# Exploring a minibinder's interface with a BrnT family toxin

The starting design is an 88-residue helical minibinder that lays its first helix across strands and a helix of its target, a BrnT family toxin from Paracoccaceae.

Target: MNTFECDKAKAKSNFEKHNLKFTDAARGIKAGFALTAKSPLSDEHDEERNLSIIGRAGRRAMVAIWTPRGGNVRLISVRHARDKEQEAFDAYIRQTN

Starting design: DEDEEENALVLALLMENLKELVRRARAAKSSGSAESNKAAYSLSKKILSAARKIVSYAKKYPTKNKELRRYFRVALSILRLVERELRR

In silico complex, binder last:
Amino acid sequence: MNTFECDKAKAKSNFEKHNLKFTDAARGIKAGFALTAKSPLSDEHDEERNLSIIGRAGRRAMVAIWTPRGGNVRLISVRHARDKEQEAFDAYIRQTN
Amino acid sequence: DEDEEENALVLALLMENLKELVRRARAAKSSGSAESNKAAYSLSKKILSAARKIVSYAKKYPTKNKELRRYFRVALSILRLVERELRR
């Protein structure tokens, strides 16, 4: 069972805009295919926010913004990694291999 | 605003990479074997490269955000420390 929380209208509009499913992002976060870091903007939002970049074989990575909720994942947004984010992710992967 | 989010994510990812390299280098130094000393030297070069990326990126995209400015200061401190150690 692969459960997560989200605003359902946001998930629908996010899929229509980016062709990315919140379910795929949640799966990647829970399965450990992601590099996750605390957002440096968490204090500005008065909540813990996490940034995850999720690798995909042969495809551009996804970036998810999410907050922990009772040991679960509440997704806020999911998009493709931008060029600078993809470069940083690729460099990290090369350094740890 | 979107640019600031992108810059924050990039800096956070670069900082996570730097933190992991530092963790590995500390572990290698504490063992003290010949193999671990060679690994520690290699990690120091990687730390230097990673710290330089953070410093360069933060200079190119300056911010008033306190947490991101802290990343710059931490990276610069690590850079100076490693440069001193490699000169010995």

Binder L9 and L13 sit against the target's nonpolar strand residues, binder E6 and V10 lie near target E85, and the third helix rests on target P40. All structures and effects here come from comparing computed predictions, not from measurement. Each step edits the reference, meaning the best design so far.

## Step 1

Problem: Binder A8 and L68 rest on target P40, while binder R24 grazes target Q95 and T96. Is binding worse or better with A8I+R24Q+L68K?

Solution: Neither; predicted binding is about unchanged, and the reference stays. I8 still meets P40, Q24 brushes Q95, and K68 makes no lasting contact. These positions may be tolerant, though opposing effects could cancel.

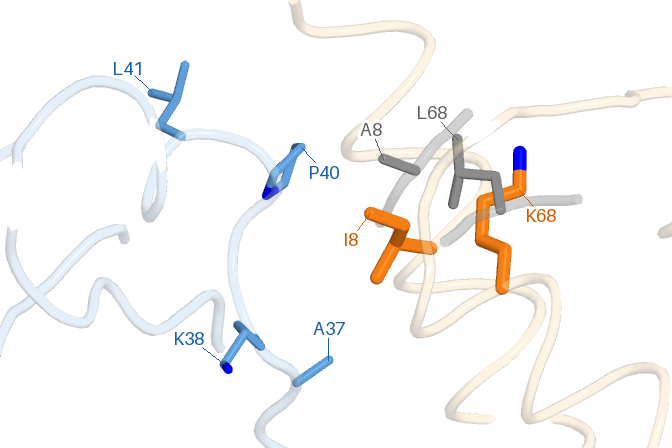
A8I and L68K near target P40 and L41, with old side chains gray, new ones orange and target residues blue. These views use one predicted model apiece and draw its polar contacts as dashes; the text counts only contacts that most of the models share.

## Step 2

Problem: Binder L13 nestles against target L35, I53 and A88, binder E16 skims target A37, and binder N17 meets target Y92. Does L13F+E16F+N17I favor binding or disfavor it?

Solution: It strongly disfavors predicted binding and is dropped. The model cannot place this variant reliably. A phenyl ring may crowd the space around L13, but no single edit can be blamed.

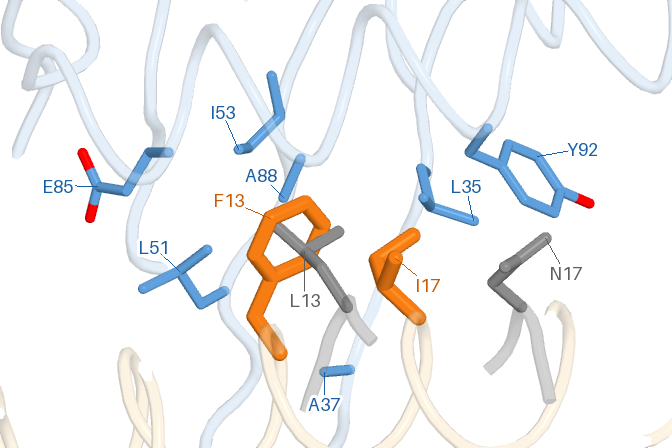
L13F and N17I with target L35, I53, A88 and Y92.

## Step 3

Problem: Binder L21 just reaches target Q95. Could you say whether L21T is a favorable change?

Solution: It is predicted to be neutral and is not kept. T21 hydrogen-bonds to Q95 and binder E20 meets target T96, while binder N17 leaves target Y92. These gains and losses may balance.

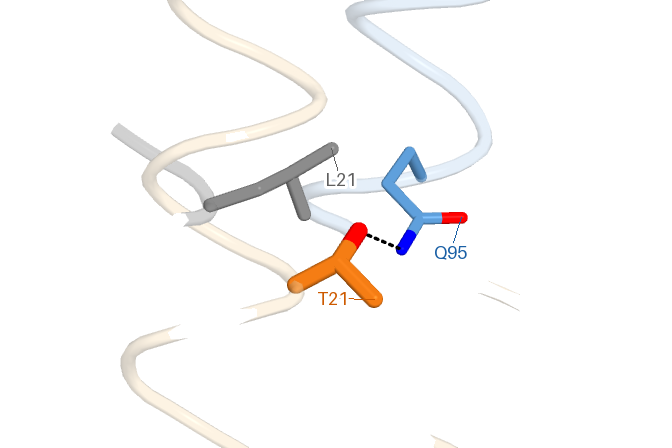
L21T beside target Q95.

## Step 4

Problem: Binder E5, K53 and Y57 lightly touch target I65, A91 and K84, respectively. What is E5K+K53F+Y57N likely to do to binding?

Solution: Likely diminish it greatly, so the reference stays. No dependable arrangement emerges. Reversing the charge at position 5 might matter, but the faint original contacts do not explain the loss.

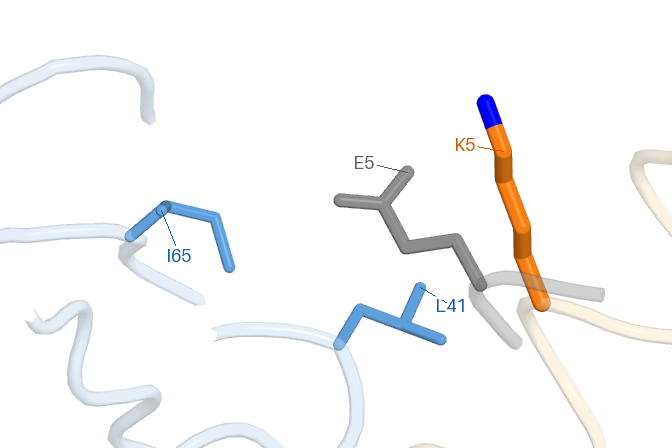
E5K near target L41 and I65.

## Step 5

Problem: Binder L13 lies against target L35, I53 and A88. Is binding worse or better with L13D?

Solution: Far worse, by prediction, and the edit is discarded. The binder's placement becomes uncertain. Aspartate probably pays heavily for shedding water against a nonpolar patch that leucine covers comfortably.

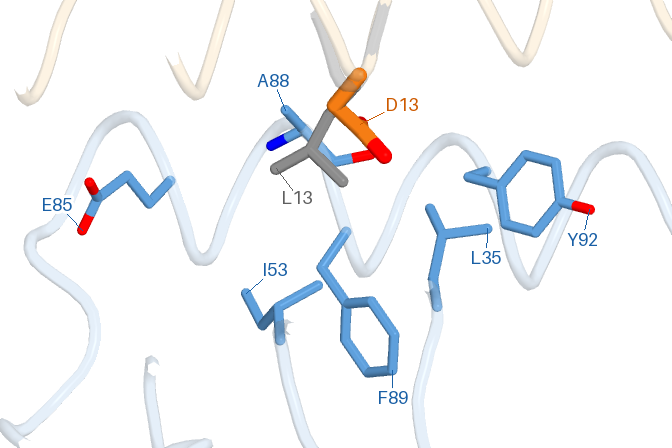
L13D laid onto the earlier design's pose, with target L35, I53 and A88.

## Step 6

Problem: Binder L14 grazes target A88. Does L14S favor binding or disfavor it?

Solution: Neither, the model suggests, so the reference stands. S14 also grazes A88, and binder K60 comes near the like-charged target K84. Leucine's bulk seems to add little here.

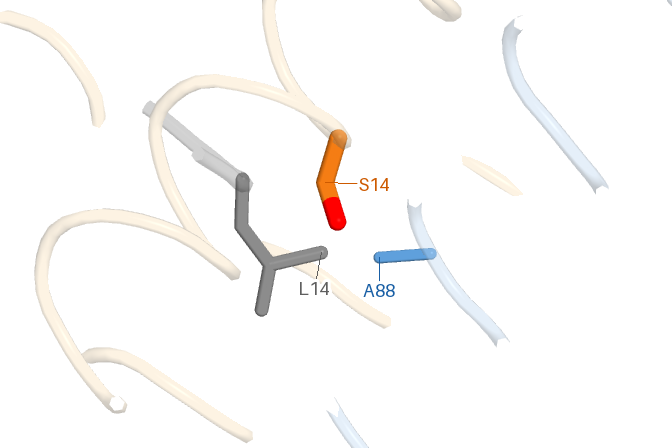
L14S beside target A88.

## Step 7

Problem: Binder L9 fits against target L51, V63 and E85. Is L9R a favorable change?

Solution: No, it is predicted to be highly unfavorable and is set aside. The model settles on no trustworthy complex. Although E85 offers an opposite charge, a long, charged side chain probably suits L51 and V63 poorly.

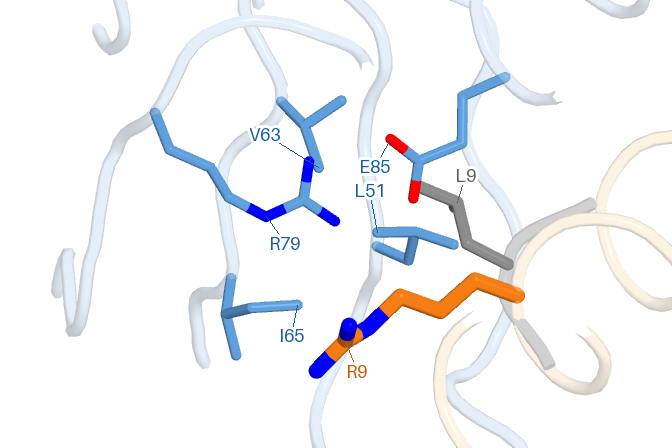
L9R among target L51, V63 and E85.

## Step 8

Problem: Binder L9 again starts against target L51, V63 and E85. What is L9Q likely to do to binding?

Solution: Likely diminish it, so leucine stays. Q9 touches target L51 and I65 and hydrogen-bonds to target R79, but the binder shifts, and its E2 loses a backbone hydrogen bond to target R82. The new polar contact apparently cannot replace leucine's fit.

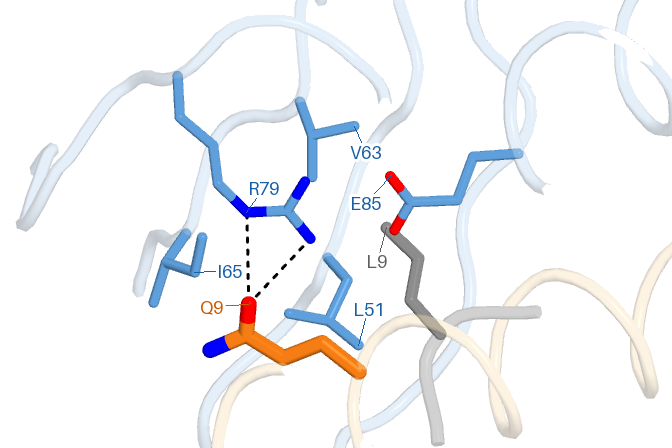
L9Q with target L51, V63, I65 and R79.

## Step 9

Problem: Binder E2 has a backbone hydrogen bond to target R82, binder A8 rests on target P40, and binder K46 skims target Q95. Is binding worse or better with E2R+A8S+K46W?

Solution: Worse, as modelled, and none is kept. R2 retains the bond but brings positive charge beside R82. S8 still touches P40, and W46 finds no stable partner. Repulsion is a plausible cause, though it is not isolated.

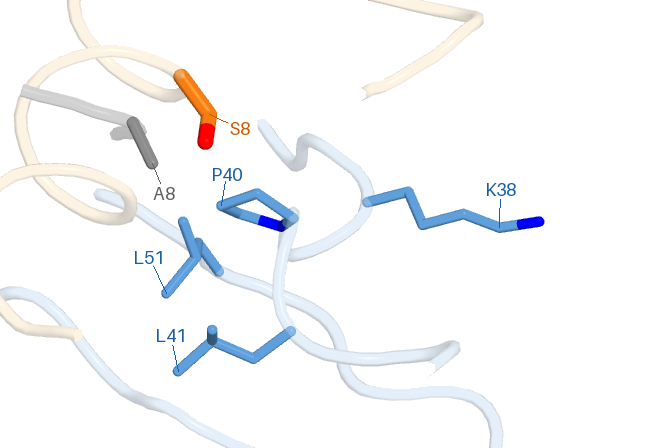
A8S near target P40 and L41.

## Step 10

Problem: Binder L14 makes only glancing contact with target A88. Does L14R favor binding or disfavor it?

Solution: It favors predicted binding, and the variant becomes the reference. R14 has no consistent target contact, binder N17 leaves target Y92, and binder K60 nears the like-charged target K84. The contacts do not explain the gain.

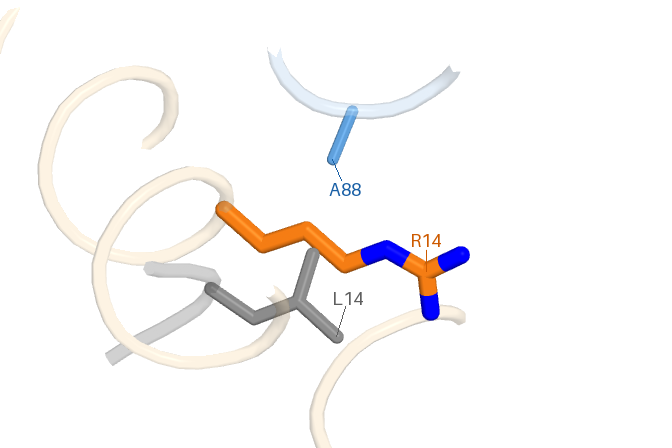
L14R near target A88.

## Step 11

Problem: In the reference, binder E6 lies against target R82 and E85 and forms a salt bridge with R82. Would E6D be a favorable change?

Solution: No, it is computed to be very unfavorable and is dropped. D6 forms salt bridges with target R79 and R82 but sits close to the negative E85, and binder E2 loses its backbone bond to R82. The shorter side chain may hold its charge in an awkward place.

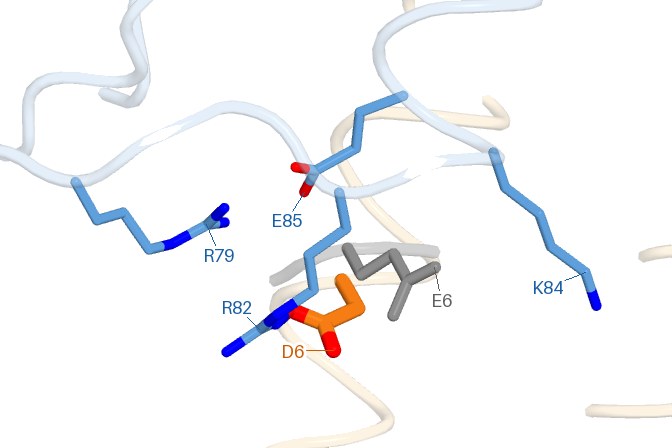
E6D with target R79, R82 and E85.

## Step 12

Problem: Binder L9 now contacts target I53, V63 and E85. What is L9S likely to do to binding?

Solution: Likely diminish it, leaving the reference in place. S9 hydrogen-bonds to E85 but loses I53 and V63, and the binder shifts. Serine is probably too small and polar to fill this site.

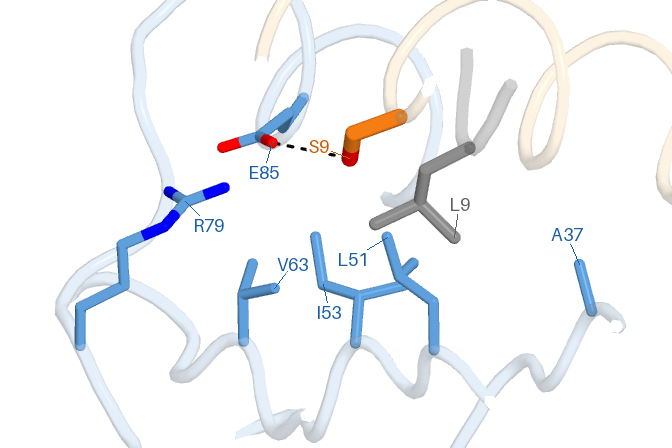
L9S with target I53, V63 and E85.

## Step 13

Problem: Binder L9 sits against target I53, V63 and E85. Is binding worse or better with L9I?

Solution: Worse in the prediction, so leucine remains. I9 meets target L51 and E85 but loses I53 and V63, and binder E6 loses its salt bridge with target R82. Isoleucine is equally nonpolar but branches nearer the backbone, suggesting that shape matters too.

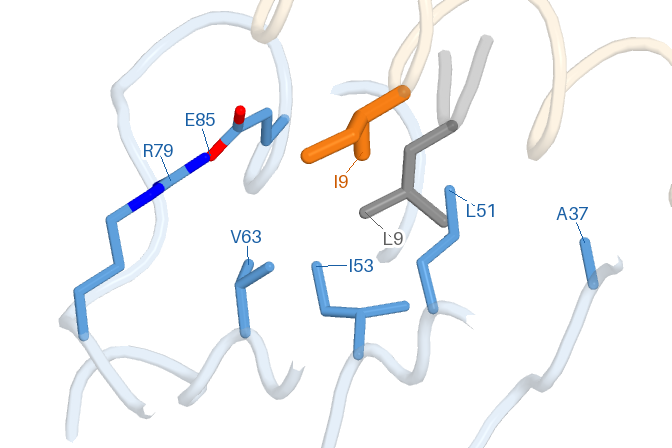
L9I with target L51, I53, V63 and E85.

## Step 14

Problem: Binder E6 touches target R82 and E85, pairing its charge with R82. Does E6H favor binding or disfavor it?

Solution: It favors binding in the model and joins L14R in the reference. H6 lies against both residues and hydrogen-bonds to E85. Binder E5 gains a salt bridge with target R49, while binder E2 loses its bonds to R82. Unlike either acid, histidine can donate a hydrogen bond to E85 without repelling it, which may explain the gain.

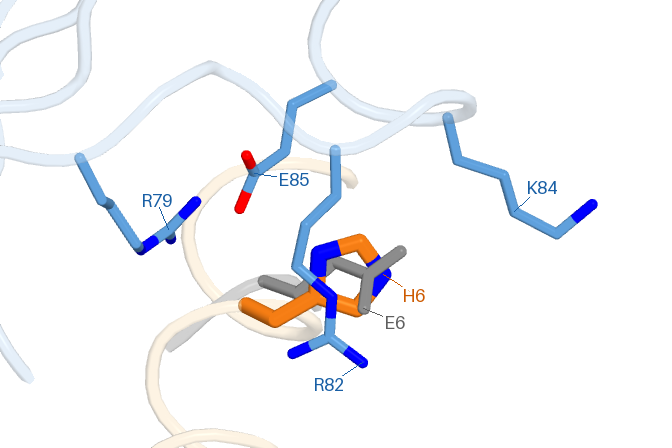
E6H with target R82 and E85.

## Step 15

Problem: Binder E4 sits near the like-charged target E44, binder E20 touches target Q95 and T96, and binder L21 meets Q95. Is E4I+E20V+L21H a favorable change?

Solution: No, the prediction is strongly unfavorable, and the set is dropped. I4 reaches target P40, V20 meets target Y92, and H21 hydrogen-bonds to Q95, while binder R24 loses its own bond to Q95. H21 may displace R24, but the contacts hardly explain so large a loss.

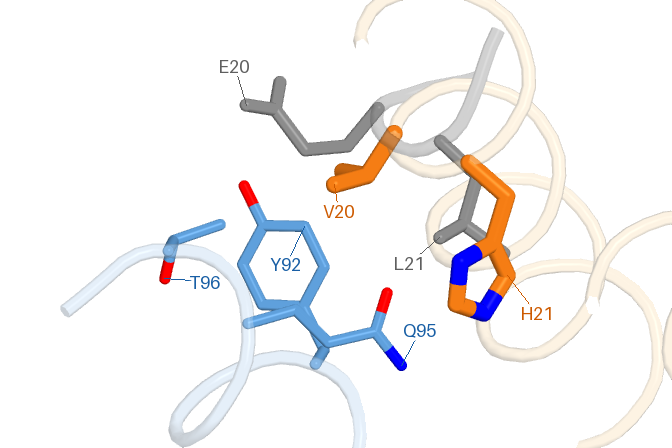
E20V and L21H with target Y92, Q95 and T96.

## Step 16

Problem: Binder E16 and N17 touch target Y92, N17 also hydrogen-bonds to target Q95, and binder E20 meets Q95 and target T96. What is E16Q+N17H+E20V likely to do to binding?

Solution: Likely enhance it, and all three edits enter the reference. Q16 stays on Y92, H17 spreads across target A91, Y92 and Q95, and V20 covers Y92 and Q95. Uncharged side chains may suit this aromatic stretch of helix. E20V also appears in step 15, with different companions and the opposite outcome, so its own effect is unknown.

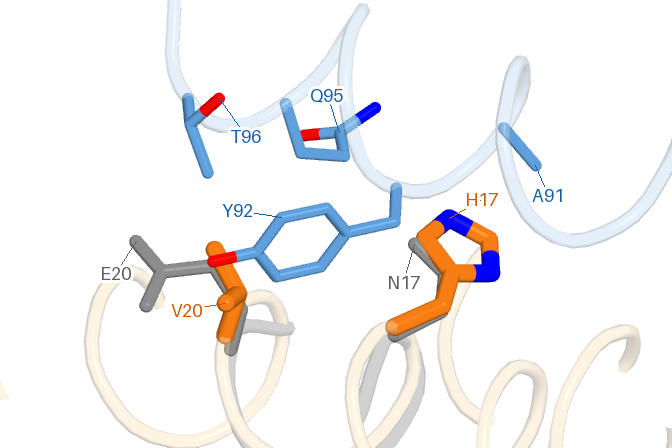
N17H and E20V with target A91, Y92 and Q95.

## Step 17

Problem: Binder V10 leans on target K84 and E85. Is binding worse or better with V10A?

Solution: Worse, the model predicts, so valine stays. A10 touches both residues, but binder H6 loses its hydrogen bond to E85 and binder D3 its salt bridge with target R82. Valine's bulk may hold the helix in position for those interactions.

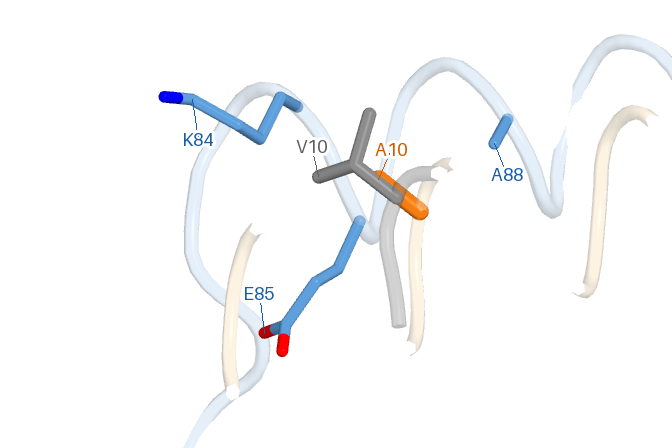
V10A with target K84 and E85.

## What this target wants

The best design comes from step 16 and carries E6H+L14R+E16Q+N17H+E20V. Its predicted binding is far better than the starting design's, with a confidently modelled interface.

Final design: DEDEEHNALVLALRMQHLKVLVRRARAAKSSGSAESNKAAYSLSKKILSAARKIVSYAKKYPTKNKELRRYFRVALSILRLVERELRR

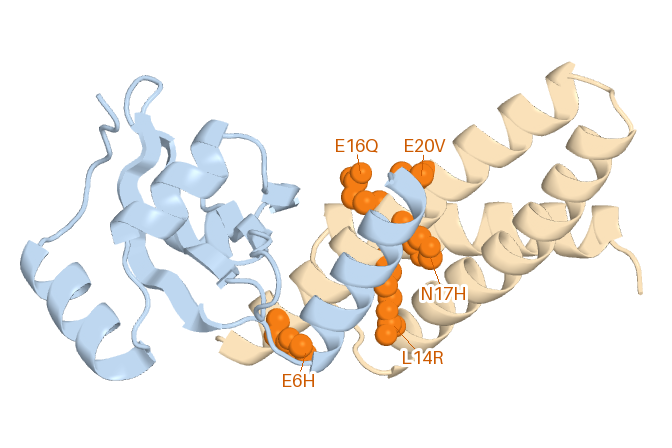
The final complex, with the target pale blue, the binder pale orange and side chains that differ from the start as orange spheres.

The predictions favor a first helix anchored by leucines: binder L9 against target L51 and V63, and binder L13 against target L35, I53, A88 and F89. Beside target E85, they favor histidine over an acid at binder position 6, and valine over alanine at position 10.

Around target Y92 and Q95, binder Q16, H17 and V20 are favored as a group. The final model also pairs binder D3 with target R82 and binder E5 with target R49, though neither pairing is tested alone. Arginine is favored at binder position 14 for unclear reasons.

The predictions argue against charge at either leucine, polar or differently branched replacements at position 9, and aspartate at position 6. An added hydrogen bond or salt bridge does not appear to make up for a poorer fit.